# A nanobody against a DUF4920 protein, mutation by mutation

The surface this nanobody covers is a mix of strands and loops, with charged side chains scattered among nonpolar ones. It belongs to a DUF4920 domain-containing protein from Sphingobacteriaceae, and the sequence here may be just one domain. Every structure and outcome below comes from a model, with nothing tested at the bench.

Target: MKRLFIFLFFLMAILHTGIAQERKAPQSAKVGVNYGQTIENKPAITVKKLESSLNTSGNFSGKVTGKVASVCKMSGCYLTLQNESGDNPIMVRFADDYTVPADLIGKNVVVQGTATVRNKENKETKQLQKAITMIADGVLVIQ

Starting nanobody: EVQLVESGGGVVQPGGSLRLSCVASRIDVRLYPMAWYRQTPGNQRDWLATILPKGGTKYADSVKGRFTVSRDNAKNTVYLQMNSLRPEDTALYYCRDEIDDYWGQGTLVTVSS

The predicted pose of the binder on its target:
Amino acid sequence: MKRLFIFLFFLMAILHTGIAQERKAPQSAKVGVNYGQTIENKPAITVKKLESSLNTSGNFSGKVTGKVASVCKMSGCYLTLQNESGDNPIMVRFADDYTVPADLIGKNVVVQGTATVRNKENKETKQLQKAITMIADGVLVIQ
Amino acid sequence: EVQLVESGGGVVQPGGSLRLSCVASRIDVRLYPMAWYRQTPGNQRDWLATILPKGGTKYADSVKGRFTVSRDNAKNTVYLQMNSLRPEDTALYYCRDEIDDYWGQGTLVTVSS
């Protein structure tokens, strides 16, 4: 009786400690490589059309095509897309713990997920600017 | 405004262990990739480890096997467990939000006999 309760108590304590898994380096950014979930075979819109859609509805769900401006250098935990206006890149966060390689910079990609827009203060200028953020289910390298 | 407050630094002997804490305010550590960096005088901040939103981790080669990043979601706190400490681990240690680029003030770790 006491030994069984002690065993169950230790087992429950072990279950409270989540086991973090180290992520392997992502595959190099070659045409056709997919990060995260597989991209659906549906039409994509451009970053310019995404901005227009968000100005009207505030939300978007689907595929966006664009050129990668930056990647989180050390961990690859986000990317940004060039914005045709040149003012603010599109922040692309990932819906799962997949990561992307730094050689993705300069590549054209399709990002599938959801996007929102909010006003955000620029840390340098202190002026409000539109910040577009996507939560990407997947990213596909294209030409 | 996001605040990150590091603590747990101190003086330890070589081979010793320390656990650093980073308590976050106005950001949910479950939703953001959170990282540890360190800095010695006159040098750039060096990346050490990242914990991703779903609990995945990545480590710099220099600390792999000795340092472990983890978090306690209920306390909104990120940890760095540092084992087998060496004199070259002496540095100011920072917690960072990798997405929005918020940094803590740092906590000092000194490894000396």

Numbering runs sequentially along each chain, with no antibody scheme. Residues belong to the binder unless I mark them as the target's. Each mutant is built on, and compared with, the best design so far, which I call the incumbent.

## The CDRs around the target's R93 and D97

Under P33->I/K54->R, predicted binding to the target is far worse. In the starting design, P33 in CDR1 rests on the target's C77, while K54 in CDR2 lies against the target's D96 and D97 and hydrogen-bonds to the latter through its backbone. Arginine keeps the charge, and isoleucine removes proline's backbone constraint. The mutant has no reliable docked structure, so I can't say which change does the damage.

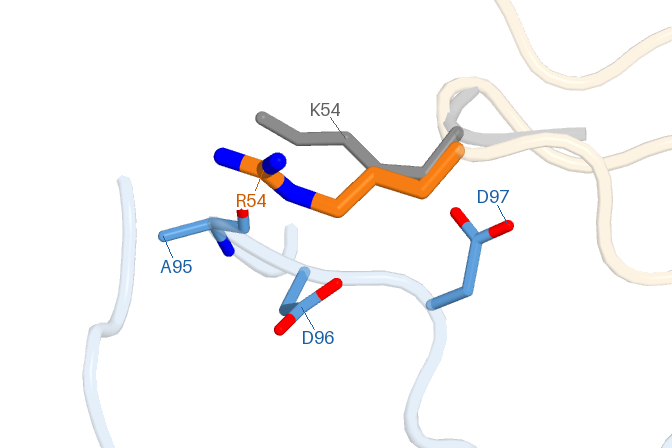
K54->R overlaid on the earlier pose near the target's A95, D96 and D97, with the old side chain gray, the new one orange and target residues blue. Only one of the repeated predictions is pictured each time, with dashes for its possible hydrogen bonds; the discussion ignores those that don't recur across predictions.

Against the target, the Y32->D mutant is predicted to perform better than the incumbent. This CDR1 tyrosine leans on R93, a strand residue of the target. Aspartate forms a salt bridge with that arginine instead, and T50 picks up a hydrogen bond to the target's S75. My reading is that a small polar group suits this spot better than an aromatic ring. This mutant becomes the incumbent.

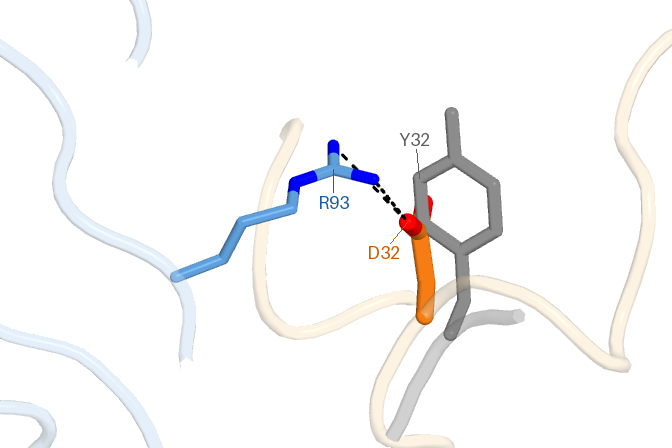
Y32->D beside the target's R93.

The thing to know about I99->W is that it greatly weakens the modelled interaction. I99 in CDR3 nestles against the target's Y78, M91 and R93. Tryptophan still reaches Y78 and R93 and adds a hydrogen bond to the target's C77 backbone, but gives up M91. Nearby, E98 gains a hydrogen bond to the target's S75 as T50 loses its own, and the salt bridge to the target's R93 passes from D32 to D100. The big ring probably fits badly enough to rearrange its neighbours.

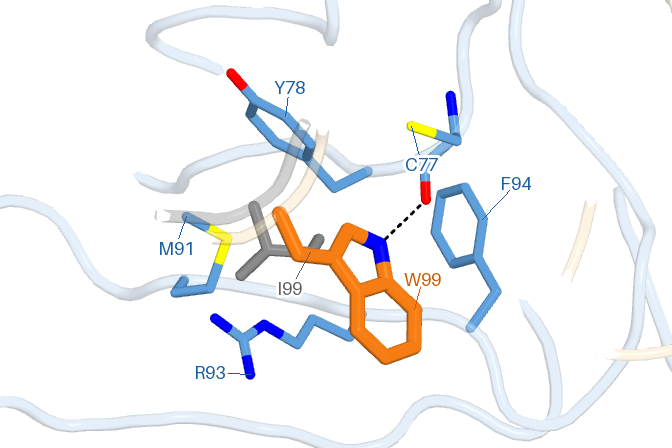
I99->W among the target's C77, Y78, M91, R93 and F94.

## CDR2 and the loops it faces

If G55->K/G56->L is made, the binder is expected to bind much less well. Both glycines hydrogen-bond through their backbones to the target's D97. The replacements keep those bonds, and L56 adds contact with the target's R23 and D97. However, T57 loses its backbone pairing with the target's Q21 and R23, and T50 loses its bond to the target's S75. The added bulk may push the chains out of register, though neither mutation is tested alone.

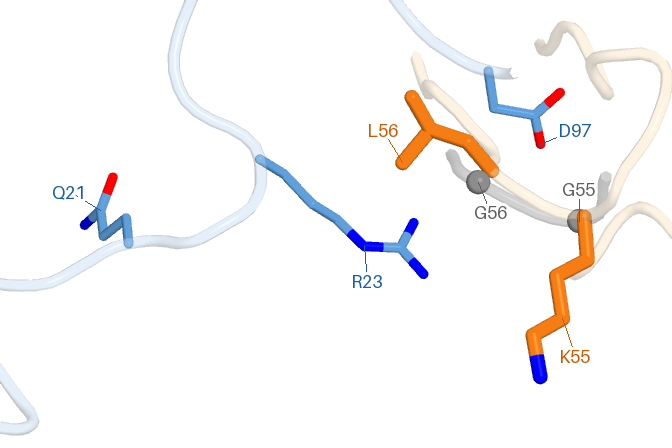
G55->K/G56->L with the target's Q21, R23 and D97.

In the model, K58->S/Y59->S appears to compromise binding. K58 stretches across the target's R23 and S75, hydrogen-bonding to the S75 backbone and to the target's T99, while Y59 lies on the target's E22. S58 only grazes the target's E22 and S75. S59 does hydrogen-bond to that glutamate, but the bond from T50 to the target's S75 goes. Two short serines apparently can't replace the surface that the longer side chains cover.

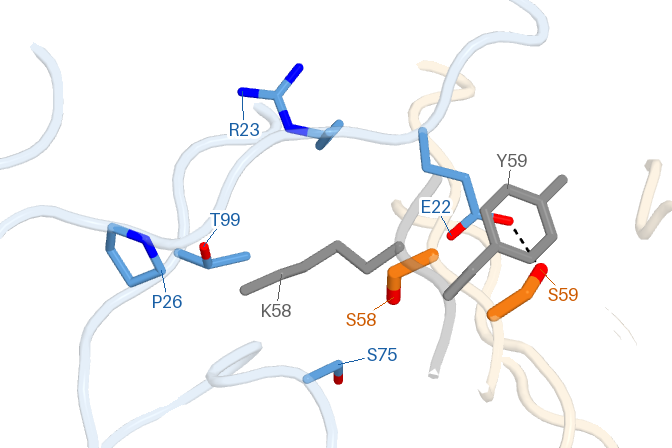
K58->S/Y59->S near the target's E22, R23, P26, S75 and T99.

Under L52->D, predicted binding is far worse. In the incumbent, this CDR2 leucine sits against the target's C77 and D97, whereas the mutant yields no trustworthy pose. Aspartate removes a nonpolar surface and would put a negative charge next to an acidic target residue. Either could explain the result.

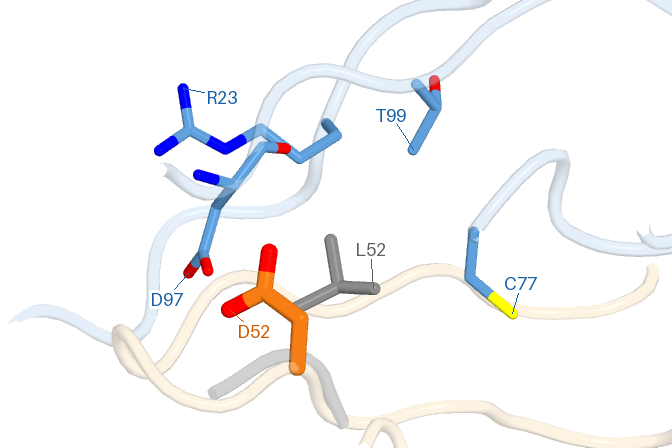
L52->D overlaid on the earlier pose, with the target's R23, C77, D97 and T99.

The G55->M mutant is predicted to perform on par with the incumbent. Methionine keeps the glycine's backbone bond to the target's D97 and adds a backbone pairing with the target's Q21. T57 gains a bond to the target's E22 backbone, while T50 loses its bond to the target's S75. So position 55 can accommodate a side chain, although this one earns no place in the incumbent.

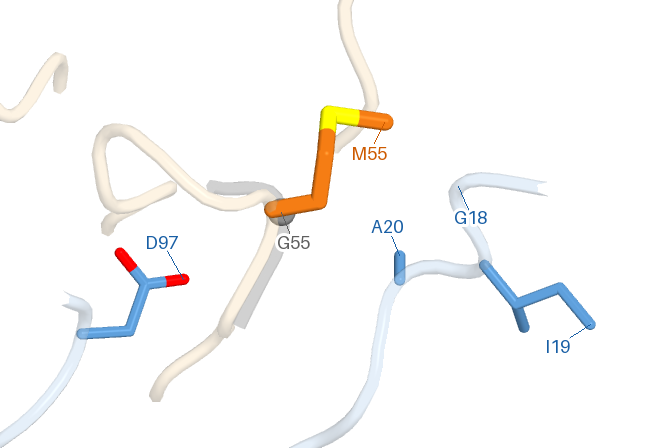
G55->M near the target's G18, I19, A20 and D97.

## CDR2 together with CDR3

What L52->D/Y102->W does in the model is weaken the interaction severely. The leucine that contacts the target's C77 and D97 is again replaced, and Y102, which rests on the target's K123, gets a larger ring. No dependable complex emerges. Since L52->D does this by itself, we learn little about tryptophan at 102.

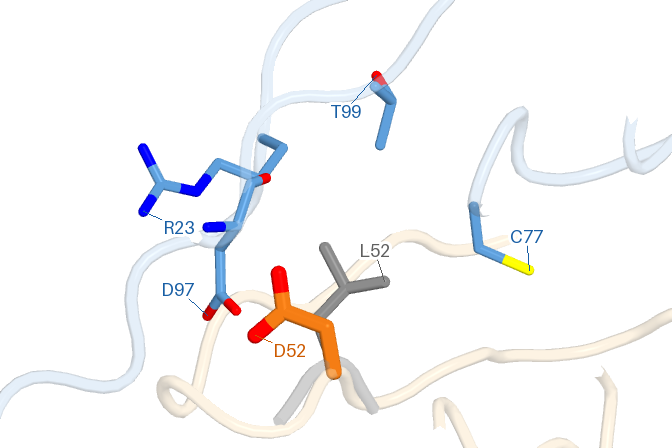
L52->D overlaid on the earlier pose beside the target's R23, C77, D97 and T99.

Make G55->S/D101->S, and the binder is expected to bind far less well. In the incumbent, the G55 backbone bonds to the target's D97, and D101 only brushes the target's K123. The model can't place this mutant with confidence. Given that position 55 accepts methionine, serine's size is an unlikely cause, and the old contacts offer no clear explanation.

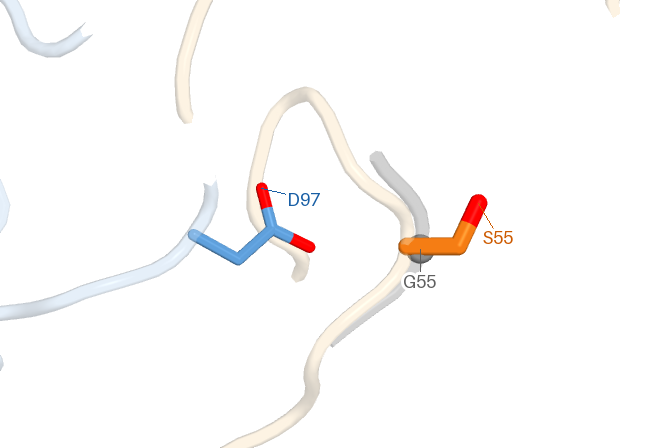
G55->S overlaid on the earlier pose next to the target's D97.

By prediction, L52->N/I99->Y appears to compromise binding badly. It alters two aliphatic contacts at once: L52 on the target's C77 and D97, and I99 on the target's Y78, M91 and R93. There is no credible pose to inspect. A polar residue at 52 and an aromatic at 99 each echo an earlier loss, but their shares can't be separated here.

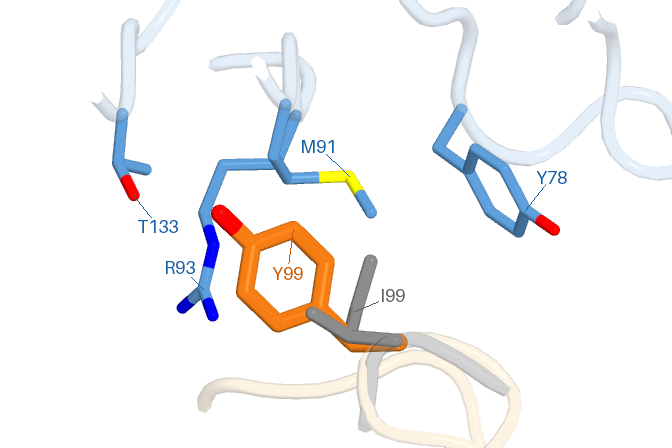
I99->Y overlaid on the earlier pose among the target's Y78, M91, R93 and T133.

Under G56->R/E98->Q, computed binding is much worse. G56 offers its backbone to the target's D97, and E98 lies against the target's C77. The mutant's placement is too uncertain to give new contacts. Both substitutions tried at 56 are bulky and fare poorly, which suggests crowding, but each comes with a second mutation, and losing the charge at 98 could matter too.

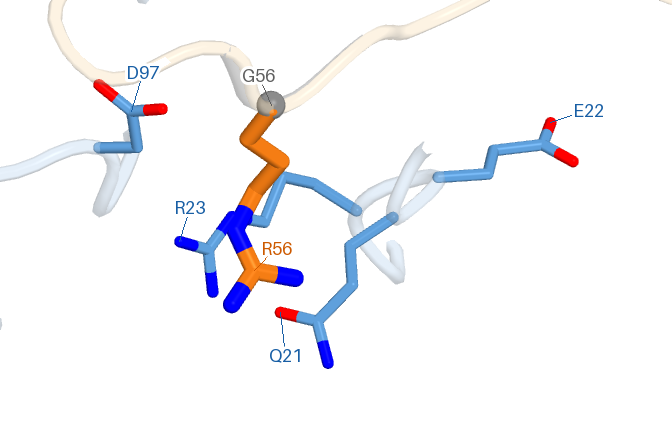
G56->R overlaid on the earlier pose near the target's Q21, E22, R23 and D97.

## Around the target's R93, S75 and C77

The L31->R/D101->A mutant is predicted to outperform the incumbent. L31 in CDR1 makes only glancing contact with the target's R93, and arginine puts a like charge near it, which would ordinarily be unfavorable. In CDR3, A101 makes a backbone hydrogen bond to the target's K123, which D101 hardly reaches in the incumbent. That bond may help, but the contacts don't really account for the gain or assign it to one mutation. Both are carried forward alongside D32.

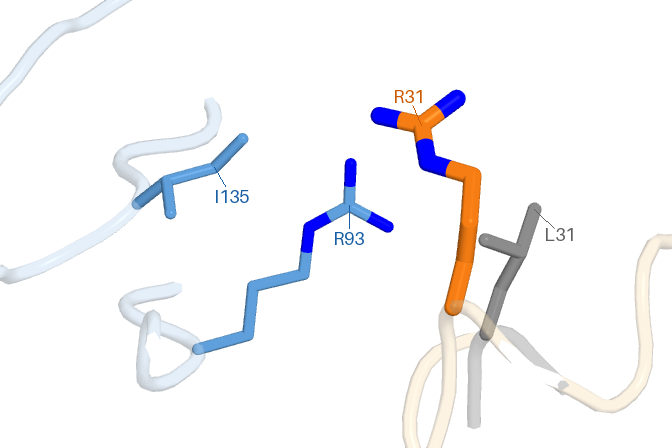
L31->R with the target's R93 and I135.

The point about T50->L is that it weakens the predicted interaction. T50 in CDR2 both touches and hydrogen-bonds to the target's S75. Leucine contacts the target's S75 and C77 but has no hydroxyl, and K58 loses its bond to the target's T99. The T50 bond also disappears in the neutral G55->M mutant, so I suspect that leucine's size or shape is part of the problem.

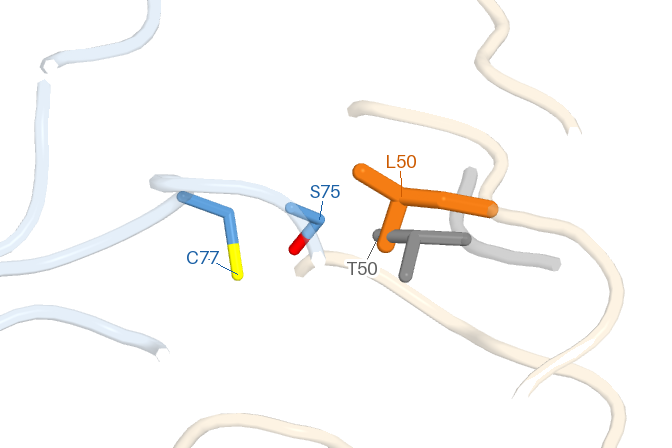
T50->L against the target's S75 and C77.

If D32->N is made, the binder is expected to bind about equally well. The salt bridge to the target's R93 dwindles to a faint contact, while D100 gains a backbone bond to the target's K123. So the charge at 32 looks dispensable, at least with R31 next door, and the earlier gain may owe something to simply removing tyrosine. The incumbent keeps D32.

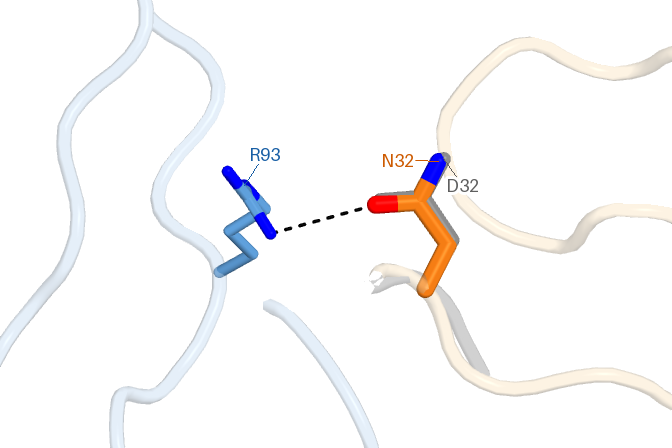
D32->N beside the target's R93.

## CDR2 and its neighbours along the target's D97 loop

In the model, P33->T/G55->R appears to compromise binding heavily. Yet T33 still contacts the target's C77 as proline does, and R55 keeps the backbone bond to the target's D97. L52 even gains contact with the target's T99, and T57 bonds to the target's E22 backbone. None of that explains the loss. Proline's rigidity may matter, since both mutants lacking it suffer, but neither isolates it.

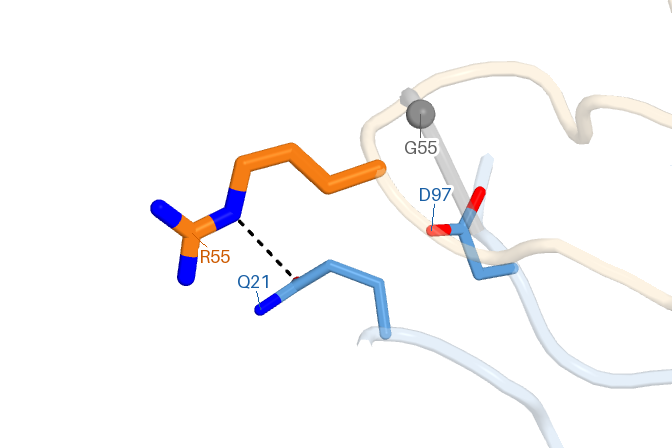
G55->R near the target's Q21 and D97.

Under P53->R/T57->G, predicted binding is better. P53 scarcely meets the target's D97, whereas R53 bonds to it through the backbone and also hydrogen-bonds to the target's F94 backbone. Unlike proline, arginine has a backbone NH to donate. G57 keeps threonine's backbone pairing with the target's Q21 and R23.

Around them, I51 settles on the target's A20, Y59 bonds to the backbone of that alanine, and L52 reaches the target's T99. K58 gives up its hydrogen bonds to the target's S75 and T99. CDR2 seems to reseat itself favorably, though the credit belongs to the pair, and both mutations are kept.

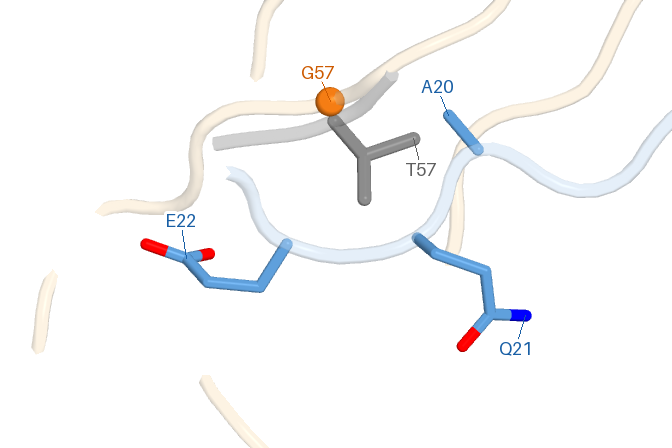
T57->G alongside the target's A20, Q21 and E22.

## What this surface wants

The best design overall is L31->R/Y32->D/P53->R/T57->G/D101->A. Its predicted binding is far better than the starting nanobody's, and its interface is modelled with confidence.

Final nanobody: EVQLVESGGGVVQPGGSLRLSCVASRIDVRRDPMAWYRQTPGNQRDWLATILRKGGGKYADSVKGRFTVSRDNAKNTVYLQMNSLRPEDTALYYCRDEIDAYWGQGTLVTVSS

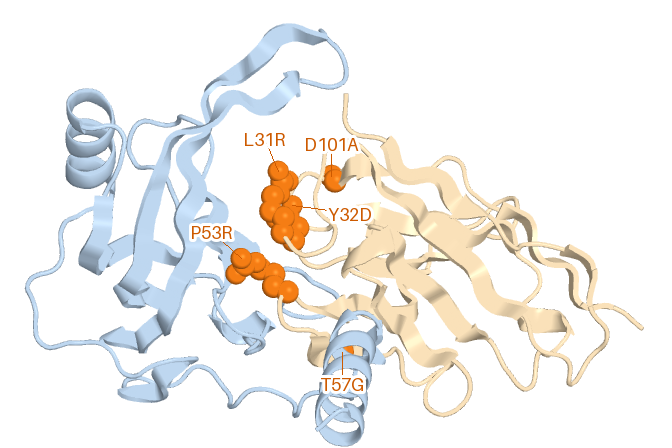
The whole final complex, with the target pale blue, the binder pale orange and the side chains that differ from the start shown as orange spheres.

The predictions favor a CDR2 that binds largely through its backbone. Positions 53 to 56 hydrogen-bond to the target's D97, and G57 pairs with the target's Q21 and R23. Framework residues V69 and R71 add backbone pairing with the target's A20 and G18. R53 and G57 are favored together, glycine is the cautious choice at 56, and position 55 tolerates methionine.

Among side chains, the models prefer aliphatic L52 near the target's C77, compact I99 against the target's Y78, M91 and R93, and a small polar residue at 32. They also favor threonine at 50, long side chains at 58 and 59 taken as a pair, and R31 together with A101. At the edges, K64 forms a salt bridge with the target's E22, and D100 with the target's R118 and K120, though neither binder position is varied.

The clearest things to avoid, by these predictions, are aspartate at 52, tryptophan at 99 and, less severely, leucine at 50. Replacing P33 also looks risky, with only double mutants as evidence. An extra contact is not enough to recommend a mutation here, because several mutants gain contacts and are still predicted to bind worse.